# Designing a nanobody against a Symploca cupin domain

The target is a cupin domain-containing protein from an unclassified Symploca.

Target sequence: MNPDSRIVESDTLNWETWLPEQQTDRGNVFWKTIISSDRTVSQDLTLGLAVIPPGEALHPHQHDQSEVYYILEGTGVMFLGKNEHAVKTGTAIYMPGNALHSLKNTGSKPLQFLYVFATDSFADITYRFNSQAQSNS

Starting nanobody, numbered sequentially along the chain: QVQLQESGGGLVQAGGSLRLSCAASGTIKNILREGWYRQAPGKQREWVAGIYVNGKIYYADFVKGRFTISRDNAKNTVFLQMNSLKPEDTAVYYCNRERGLLLGDDDPWGKGTQVTVSS

In silico complex, binder last:
Amino acid sequence: MNPDSRIVESDTLNWETWLPEQQTDRGNVFWKTIISSDRTVSQDLTLGLAVIPPGEALHPHQHDQSEVYYILEGTGVMFLGKNEHAVKTGTAIYMPGNALHSLKNTGSKPLQFLYVFATDSFADITYRFNSQAQSNS
Amino acid sequence: QVQLQESGGGLVQAGGSLRLSCAASGTIKNILREGWYRQAPGKQREWVAGIYVNGKIYYADFVKGRFTISRDNAKNTVFLQMNSLKPEDTAVYYCNRERGLLLGDDDPWGKGTQVTVSS
């Protein structure tokens, strides 16, 4: 096995979520950190798997890093600034740095998606949720 | 393989109550949620209620406060208390423990328990 290679089976990872006190501002979202330099031998990219329960959302926010979502299952509405777009399995979304965005599950199934940041580690990300984003616009 | 066993179904008149149980034969690691689905004849299986890994509980809109899901961790059992039952609630009820959807269809399902609500 190549010592620099990193292969991760996401089924072995624990689900993570916001602290209870953060969920009011951020939403009720679960995720697995799959590739991130603080956990894997990697750089330049991260990969995570996220789930939004029915009727829940990842609330509006922004961050310096560009990001991609790929919808694996479920349906919802993606908000990019003032624009909204229905999403379903197979939808890909690109967010440039500092774009205001949110994702709402409007379906009856968990909305499951991959997310990728163009950075070494999720620890590099400073999430600025709605009240902070308004002050920067 | 972990097996799920539903029980507690039966025939009940409208307005009545039933309590369903779902026992698991072993531990499933990394569960995202566990809960209940139902399927009436000729219809697709629909979600009823679930408990997510952080303990939060969600119900389908048609429940309207009539059902309560709970878990007994010591007995590895999930319950669905169904009150104010209506003929529309007639279905086979299945429990499920999900690790996350698209990475496999091998999450266990029980065989189901019939609930019949007479008018």
């Amino acid at each position: 096995m190549n010592p620099d290679s990193r292969i991760v089976e996401s089924d072995t990872l624990n689900w993570e979520t916001w602290l209870p006190e953060q969920q009011t501002d951020r939403g009720n979202v679960f995720w697995k950190t799959i590739i991130s330099s603080d956990r894997t031998v990697s750089q330049d990219l991260t990969l995570g798997l996220a789930v939004i329960p029915p009727g829940e959302a990842l609330h509006p926010h922004q961050h310096d890093q560009s990001e991609v979502y790929y919808i694996l299952e479920g349906t919802g509405v993606m908000f990019l600034g003032k624009n909204e777009h229905a999403v379903k399995t197979g939808t890909a979304i690109y967010m440039p740095g500092n774009a205001l965005h949110s994702l709402k599950n409007t379906g009856s199934k968990p909305l499951q998606f991959l997310y990728v940041f163009a950075t070494d580690s999720f620890a590099d990300i400073t999430y600025r949720f709605n009240s902070q984003a308004q002050s920067n616009s | 393989q972990v097996q799920l066993q539903e029980s507690g179904g039966g025939l009940v008149q409208a307005g009545g109550s039933l309590r369903l149980s779902c026992a698991a034969s072993g531990t499933i690691k990394n569960i995202l949620r566990e809960g209940w689905y139902r399927q009436a004849p000729g219809k697709q299986r629909e979600w009823v209620a679930g408990i997510y890994v952080n303990g939060k509980i969600y119900y389908a809109d048609f429940v309207k406060g009539r059902f309560t899901i709970s878990r007994d961790n010591a007995k590895n059992t999930v319950f669905l208390q169904m009150n104010s039952l209506k003929p529309e609630d007639t279905a086979v009820y299945y429990c499920n423990r999900e690790r996350g959807l698209l990475l496999g269809d091998d999450d266990p399902w029980g065989k189901g328990t019939q609930v019949t609500v007479s008018s």

All structures and outcomes below are computed, and none has been confirmed by experiment.

## Design 1: leucine in place of Val53, asparagine in place of Gly100, glutamate in place of Leu103

These replacements are predicted to make the starting nanobody bind the target better. Its Val53 rests against the target's Phe30, while the longer leucine also reaches Trp15, plausibly covering more aromatic surface. The binder's Asn100 only grazes the target, Glu103 makes no lasting contact, and Asn30 gains packing against target Asn14. All three replacements carry forward.

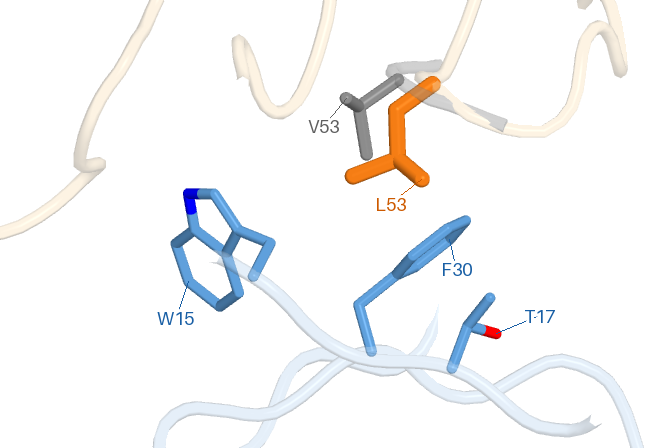
Leucine (orange) in place of Val53 (gray), with the target's Trp15, Thr17 and Phe30 in blue. Dashes in these pictures mark polar contacts in a single prediction; only those that persist from model to model count as bonds in the text.

## Design 2: alanine in place of Asn30, aspartate in place of Asn54

On this prediction, the pair would make binding far weaker than in the best design so far. Alanine merely brushes the target's Asn14, where asparagine sits snugly. Aspartate stays against target Phe30 but loses the hydrogen bond to target Asn28, perhaps because a carboxylate cannot donate one as an amide can. A bond gained between binder Lys56 and target Gln23 does not compensate.

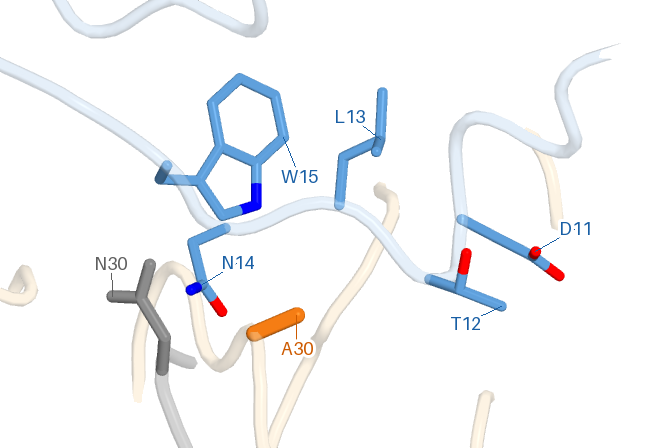
Alanine in place of Asn30, beside the target's Asp11 through Trp15.

## Design 3: glutamine in place of Leu32, aspartate in place of Leu101, methionine in place of Leu102

In this binder, the replacements sharply reduce predicted binding. In design 1, Leu32 nestles among the target's Trp15, Phe30 and Val51, and Leu101 lies against target Pro110. The variant cannot be placed reliably, so its contacts are unknown. A likely difficulty is that polar groups would shed water here without finding replacement hydrogen bonds.

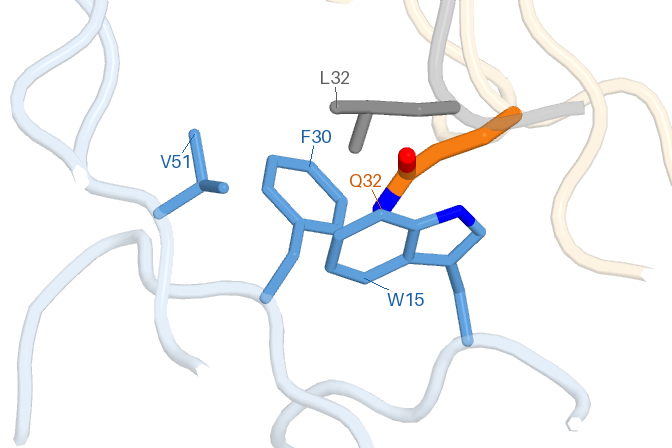
Glutamine in place of Leu32, overlaid on the earlier pose beside the target's Trp15, Phe30 and Val51.

## Design 4: leucine in place of Asn30, lysine in place of Tyr58, serine in place of Leu101

The computed effect on binding is strongly unfavorable. The binder's Tyr58 does two jobs in design 1, hydrogen bonding to target Asn28 and Glu56 while leaning on Pro53 and Glu56. Lysine could complement the glutamate's charge but has no flat ring for packing. No dependable pose emerges, and the other two replacements may share the blame.

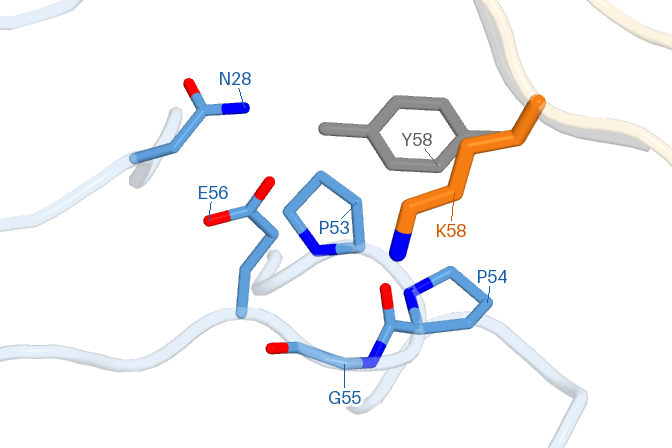
Lysine in place of Tyr58, overlaid on the earlier pose near the target's Asn28, Pro53 and Glu56.

## Design 5: phenylalanine in place of Arg99, serine in place of Asn100

What this pair does, in essence, is reduce predicted binding. Binder position 99 bonds to target Trp15 through its backbone, so phenylalanine preserves that link. Position 100 trades a faint contact with target Ser10 and Asp11 for another with Trp15, and binder Asn30 gains a hydrogen bond to the backbone of target Leu13. These contacts do not explain the decline.

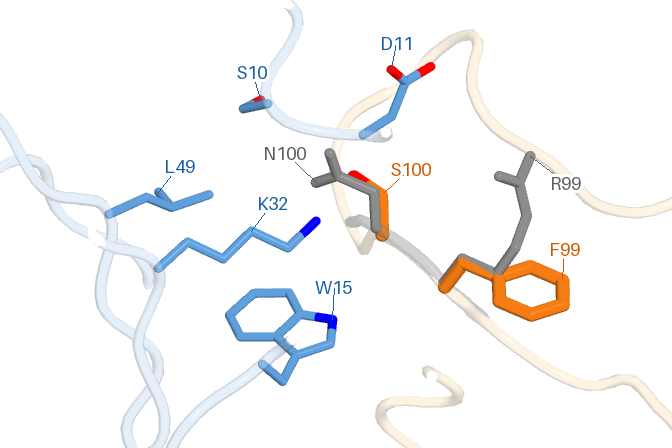
Phenylalanine in place of Arg99 and serine in place of Asn100, near the target's Ser10, Asp11 and Trp15.

## Design 6: histidine in place of Tyr52, glutamate in place of Leu53

These replacements are expected to make the nanobody bind much worse. The outgoing residues together cover the target's Trp15, Phe30 and Pro53. Histidine is smaller and more polar than tyrosine, and glutamate brings charge to these hydrophobic rings. That mismatch may be why no convincing complex appears. Design 1 remains the best design so far.

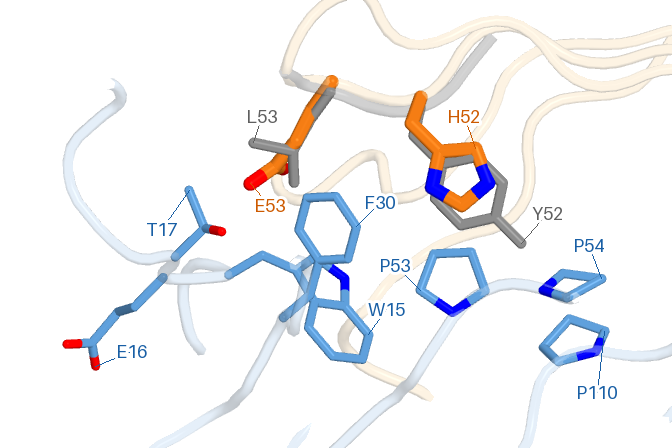
Histidine in place of Tyr52 and glutamate in place of Leu53, overlaid on the earlier pose near the target's Trp15, Phe30 and Pro53.

## Design 7: leucine in place of Ile28, isoleucine in place of Arg33, phenylalanine in place of Tyr52

On this prediction, the three would make binding stronger. Isoleucine settles against the target's Pro110, which arginine hardly touches. Phenylalanine keeps tyrosine's contacts with target Phe30 and Pro53 and also reaches Pro110. Better nonpolar coverage of this proline may explain the gain, although binder Leu101 leaves it. Neither residue at binder position 28 holds a steady contact.

Elsewhere, the nanobody's framework Trp47 now meets target Pro54 and Lys109, and its Asn30 bonds to the backbone of target Leu13. All three replacements are kept, making this the best design so far.

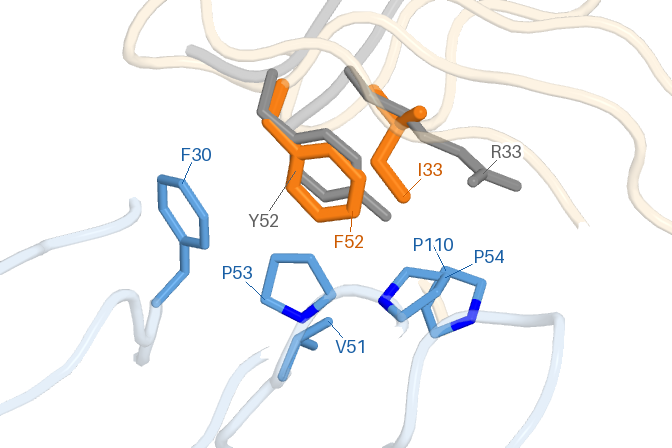
Phenylalanine in place of Tyr52 and isoleucine in place of Arg33, with the target's Phe30, Pro53 and Pro110.

## Design 8: isoleucine in place of Leu32, methionine in place of Asn54, serine in place of Asn100

In this binder, the combination greatly reduces modelled binding. The pose shifts: isoleucine keeps the target's Trp15 and Val51 but exchanges Phe30 for Pro110 and Gln112. Methionine gives up the bond to target Asn28 and lies along Trp15 through Thr17, while serine leaves target Asp11 to bond with Gln112.

Binder Lys56 and Leu101 gain contacts, but Asn30 loses its hydrogen bonds to the target backbone. The new interactions appear to be poor substitutes for the old.

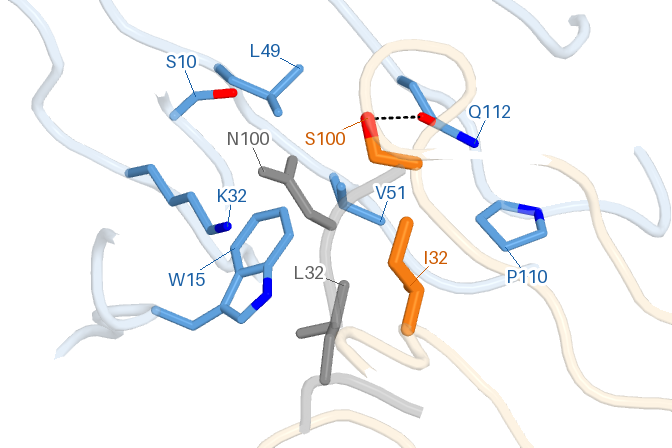
Isoleucine in place of Leu32 and serine in place of Asn100, with the target's Trp15, Val51, Pro110 and Gln112.

## Design 9: asparagine in place of Lys56, leucine in place of Tyr58, serine in place of Leu102

This set is predicted to be highly unfavorable for binding. Leucine cannot supply tyrosine's side-chain hydrogen bonds to target Asn28 and Glu56, and serine removes the nonpolar bulk that meets target Leu72. Binder Lys56 has only glancing contacts to lose. With no trustworthy pose for the variant, these remain possible explanations.

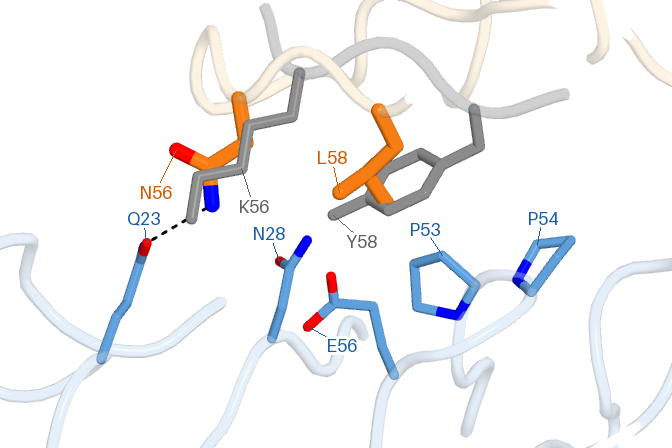
Leucine in place of Tyr58 and asparagine in place of Lys56, near the target's Gln23, Asn28 and Glu56.

## Design 10: glutamate in place of Leu32, glycine in place of Asn54

What these replacements do is severely weaken predicted binding. The nanobody finds no well-defined position. In the earlier arrangement, glutamate would press a charge against the target's Trp15, Phe30 and Val51, while glycine would remove the side chain that engages target Asn28 and Phe30. Either could be costly.

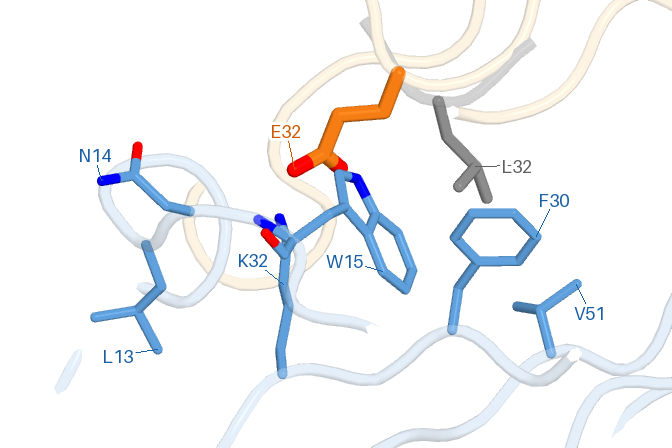
Glutamate in place of Leu32, overlaid on the earlier pose near the target's Trp15, Phe30, Lys32 and Val51.

## Design 11: serine in place of Leu32, leucine in place of Asn54, arginine in place of Tyr59

Together these are predicted to make the nanobody bind far worse. The bound arrangement is uncertain, but serine seems too small and polar for the target's Trp15, Phe30 and Val51, and leucine lacks an amide to offer target Asn28. Binder Tyr59 only skims target Pro54, so the contacts say little about its replacement.

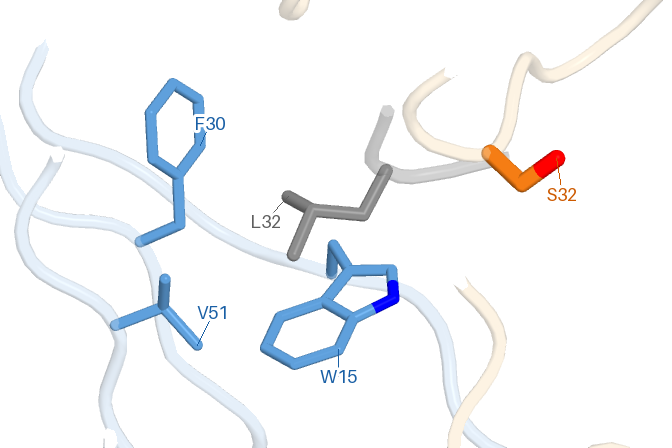
Serine in place of Leu32, overlaid on the earlier pose beside the target's Trp15, Phe30 and Val51.

## Design 12: serine in place of Asn30, leucine in place of Asn100, asparagine in place of Leu101

On this prediction, the replacements would make binding weaker. The shorter serine loses asparagine's hydrogen bonds to the target backbone at Leu13 and Trp15. The new leucine leaves target Asp11 for Trp15, Val51 and Gln112, largely taking over from binder position 101, which disengages. Binder Arg99 and Leu102 also lose their holds on target Trp15 and Leu72, respectively. The packing seems mostly relocated, at the expense of hydrogen bonds.

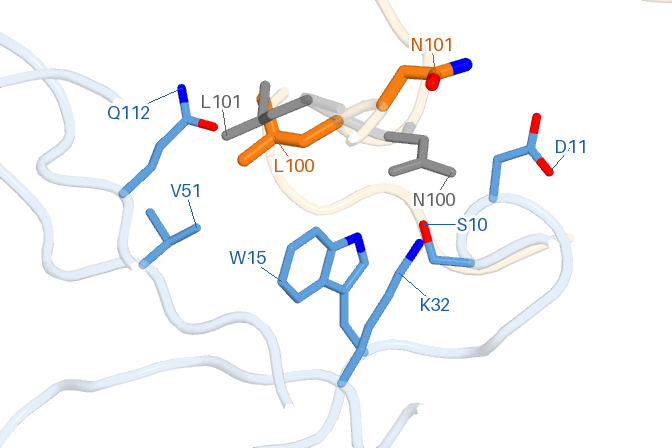
Leucine in place of Asn100 and asparagine in place of Leu101, with the target's Asp11, Trp15, Val51 and Gln112.

## Design 13: asparagine in place of Lys56, leucine in place of Tyr58, arginine in place of Leu102

In this binder, the three are expected to reduce binding greatly. They differ from design 9 only at position 102, and again yield no reliable pose. The shared loss of binder Tyr58 is a plausible cause, though serine and arginine may both suit target Leu72 poorly. Design 7 is still the best design so far.

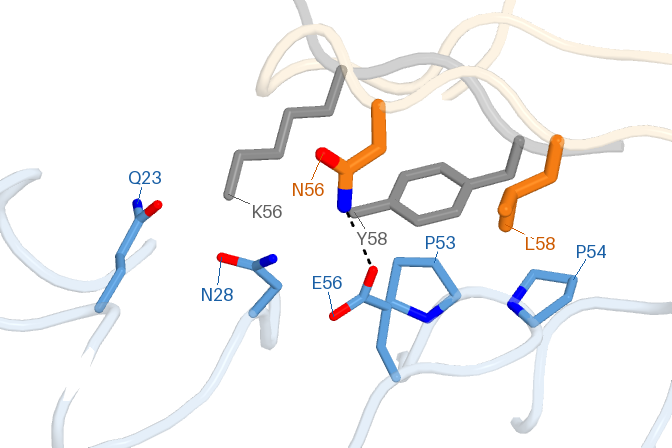
Leucine in place of Tyr58 and asparagine in place of Lys56, with the target's Asn28, Pro53, Pro54 and Glu56.

## Design 14: isoleucine in place of Leu53, serine in place of Asp105

The computed effect on binding is favorable. Isoleucine, which branches nearer the backbone, retains target Phe30 but gives up Trp15. Binder position 105 has no persistent contact before or after, and binder Leu102 leaves target Leu72. The contacts offer no clear reason for the gain. Both replacements carry forward.

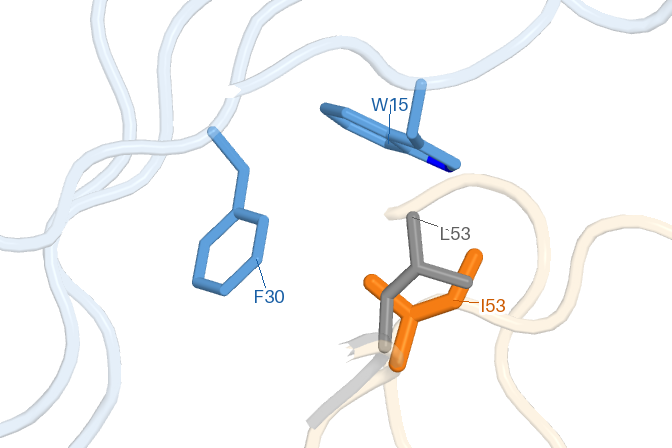
Isoleucine in place of Leu53, beside the target's Trp15 and Phe30.

## Design 15: leucine in place of Ile33, serine in place of Phe52

What this pair does is cut predicted binding far below that of design 14. Serine removes the ring spanning the target's Phe30, Pro53 and Pro110, and leucine reshapes a neighboring contact with Pro110. The missing ring is probably the greater disturbance, but the variant has no credible pose to examine. Neither replacement is kept.

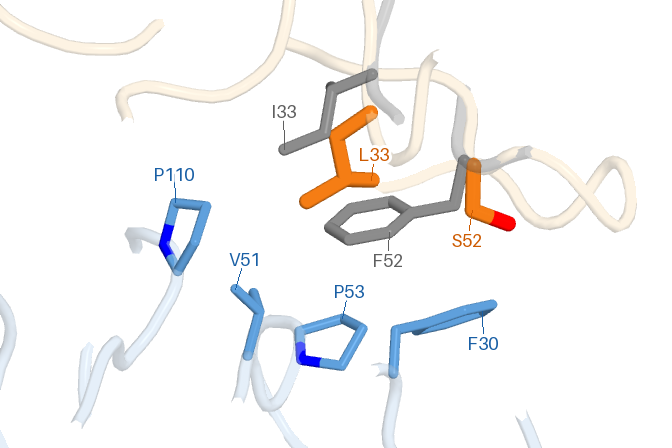
Serine in place of Phe52 and leucine in place of Ile33, near the target's Phe30, Pro53 and Pro110.

## The resulting nanobody

Design 14 is the best overall, with a confidently modelled interface and far better predicted binding than the start. It differs from the starting nanobody by Leu28, Ile33, Phe52, Ile53, Asn100, Glu103 and Ser105.

Final sequence: QVQLQESGGGLVQAGGSLRLSCAASGTLKNILIEGWYRQAPGKQREWVAGIFINGKIYYADFVKGRFTISRDNAKNTVFLQMNSLKPEDTAVYYCNRERNLLEGSDDPWGKGTQVTVSS

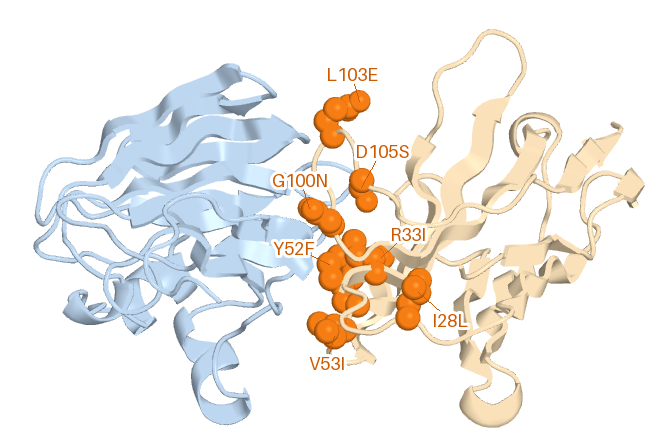
The final complex, with the target pale blue, the binder pale orange and side chains that differ from the start as orange spheres.

## What this target wants from a binder

Because the replacements come in groups, preferences at individual positions are inferences. The predictions favor a hydrophobic center: binder Leu32 against target Trp15, Phe30 and Val51, and binder Ile53 against Phe30. The binder's aliphatic Ile33 and aromatic Phe52 and Trp47 gather around target Pro110. Its Leu101 and Leu102 extend the packing to target Val51, Gln112 and Leu49.

Around that center, they favor neutral hydrogen-bonding side chains. Binder Asn30 meets the target backbone at Leu13 and Trp15, Asn54 meets target Asn28, Tyr58 meets target Asn28 and Glu56, and Asn100 meets target Asp11. The backbones of binder Arg99 and Leu101 add bonds to target Trp15 and Gln112, respectively.

The predictions disfavor designs that put small polar or charged side chains at binder positions 32, 52, 53 or 101, replace Tyr58, or give up the asparagines at 30, 54 and 100. Even isoleucine in place of Leu32 appears in a design with much weaker predicted binding, so shape deserves as much care as hydrophobicity.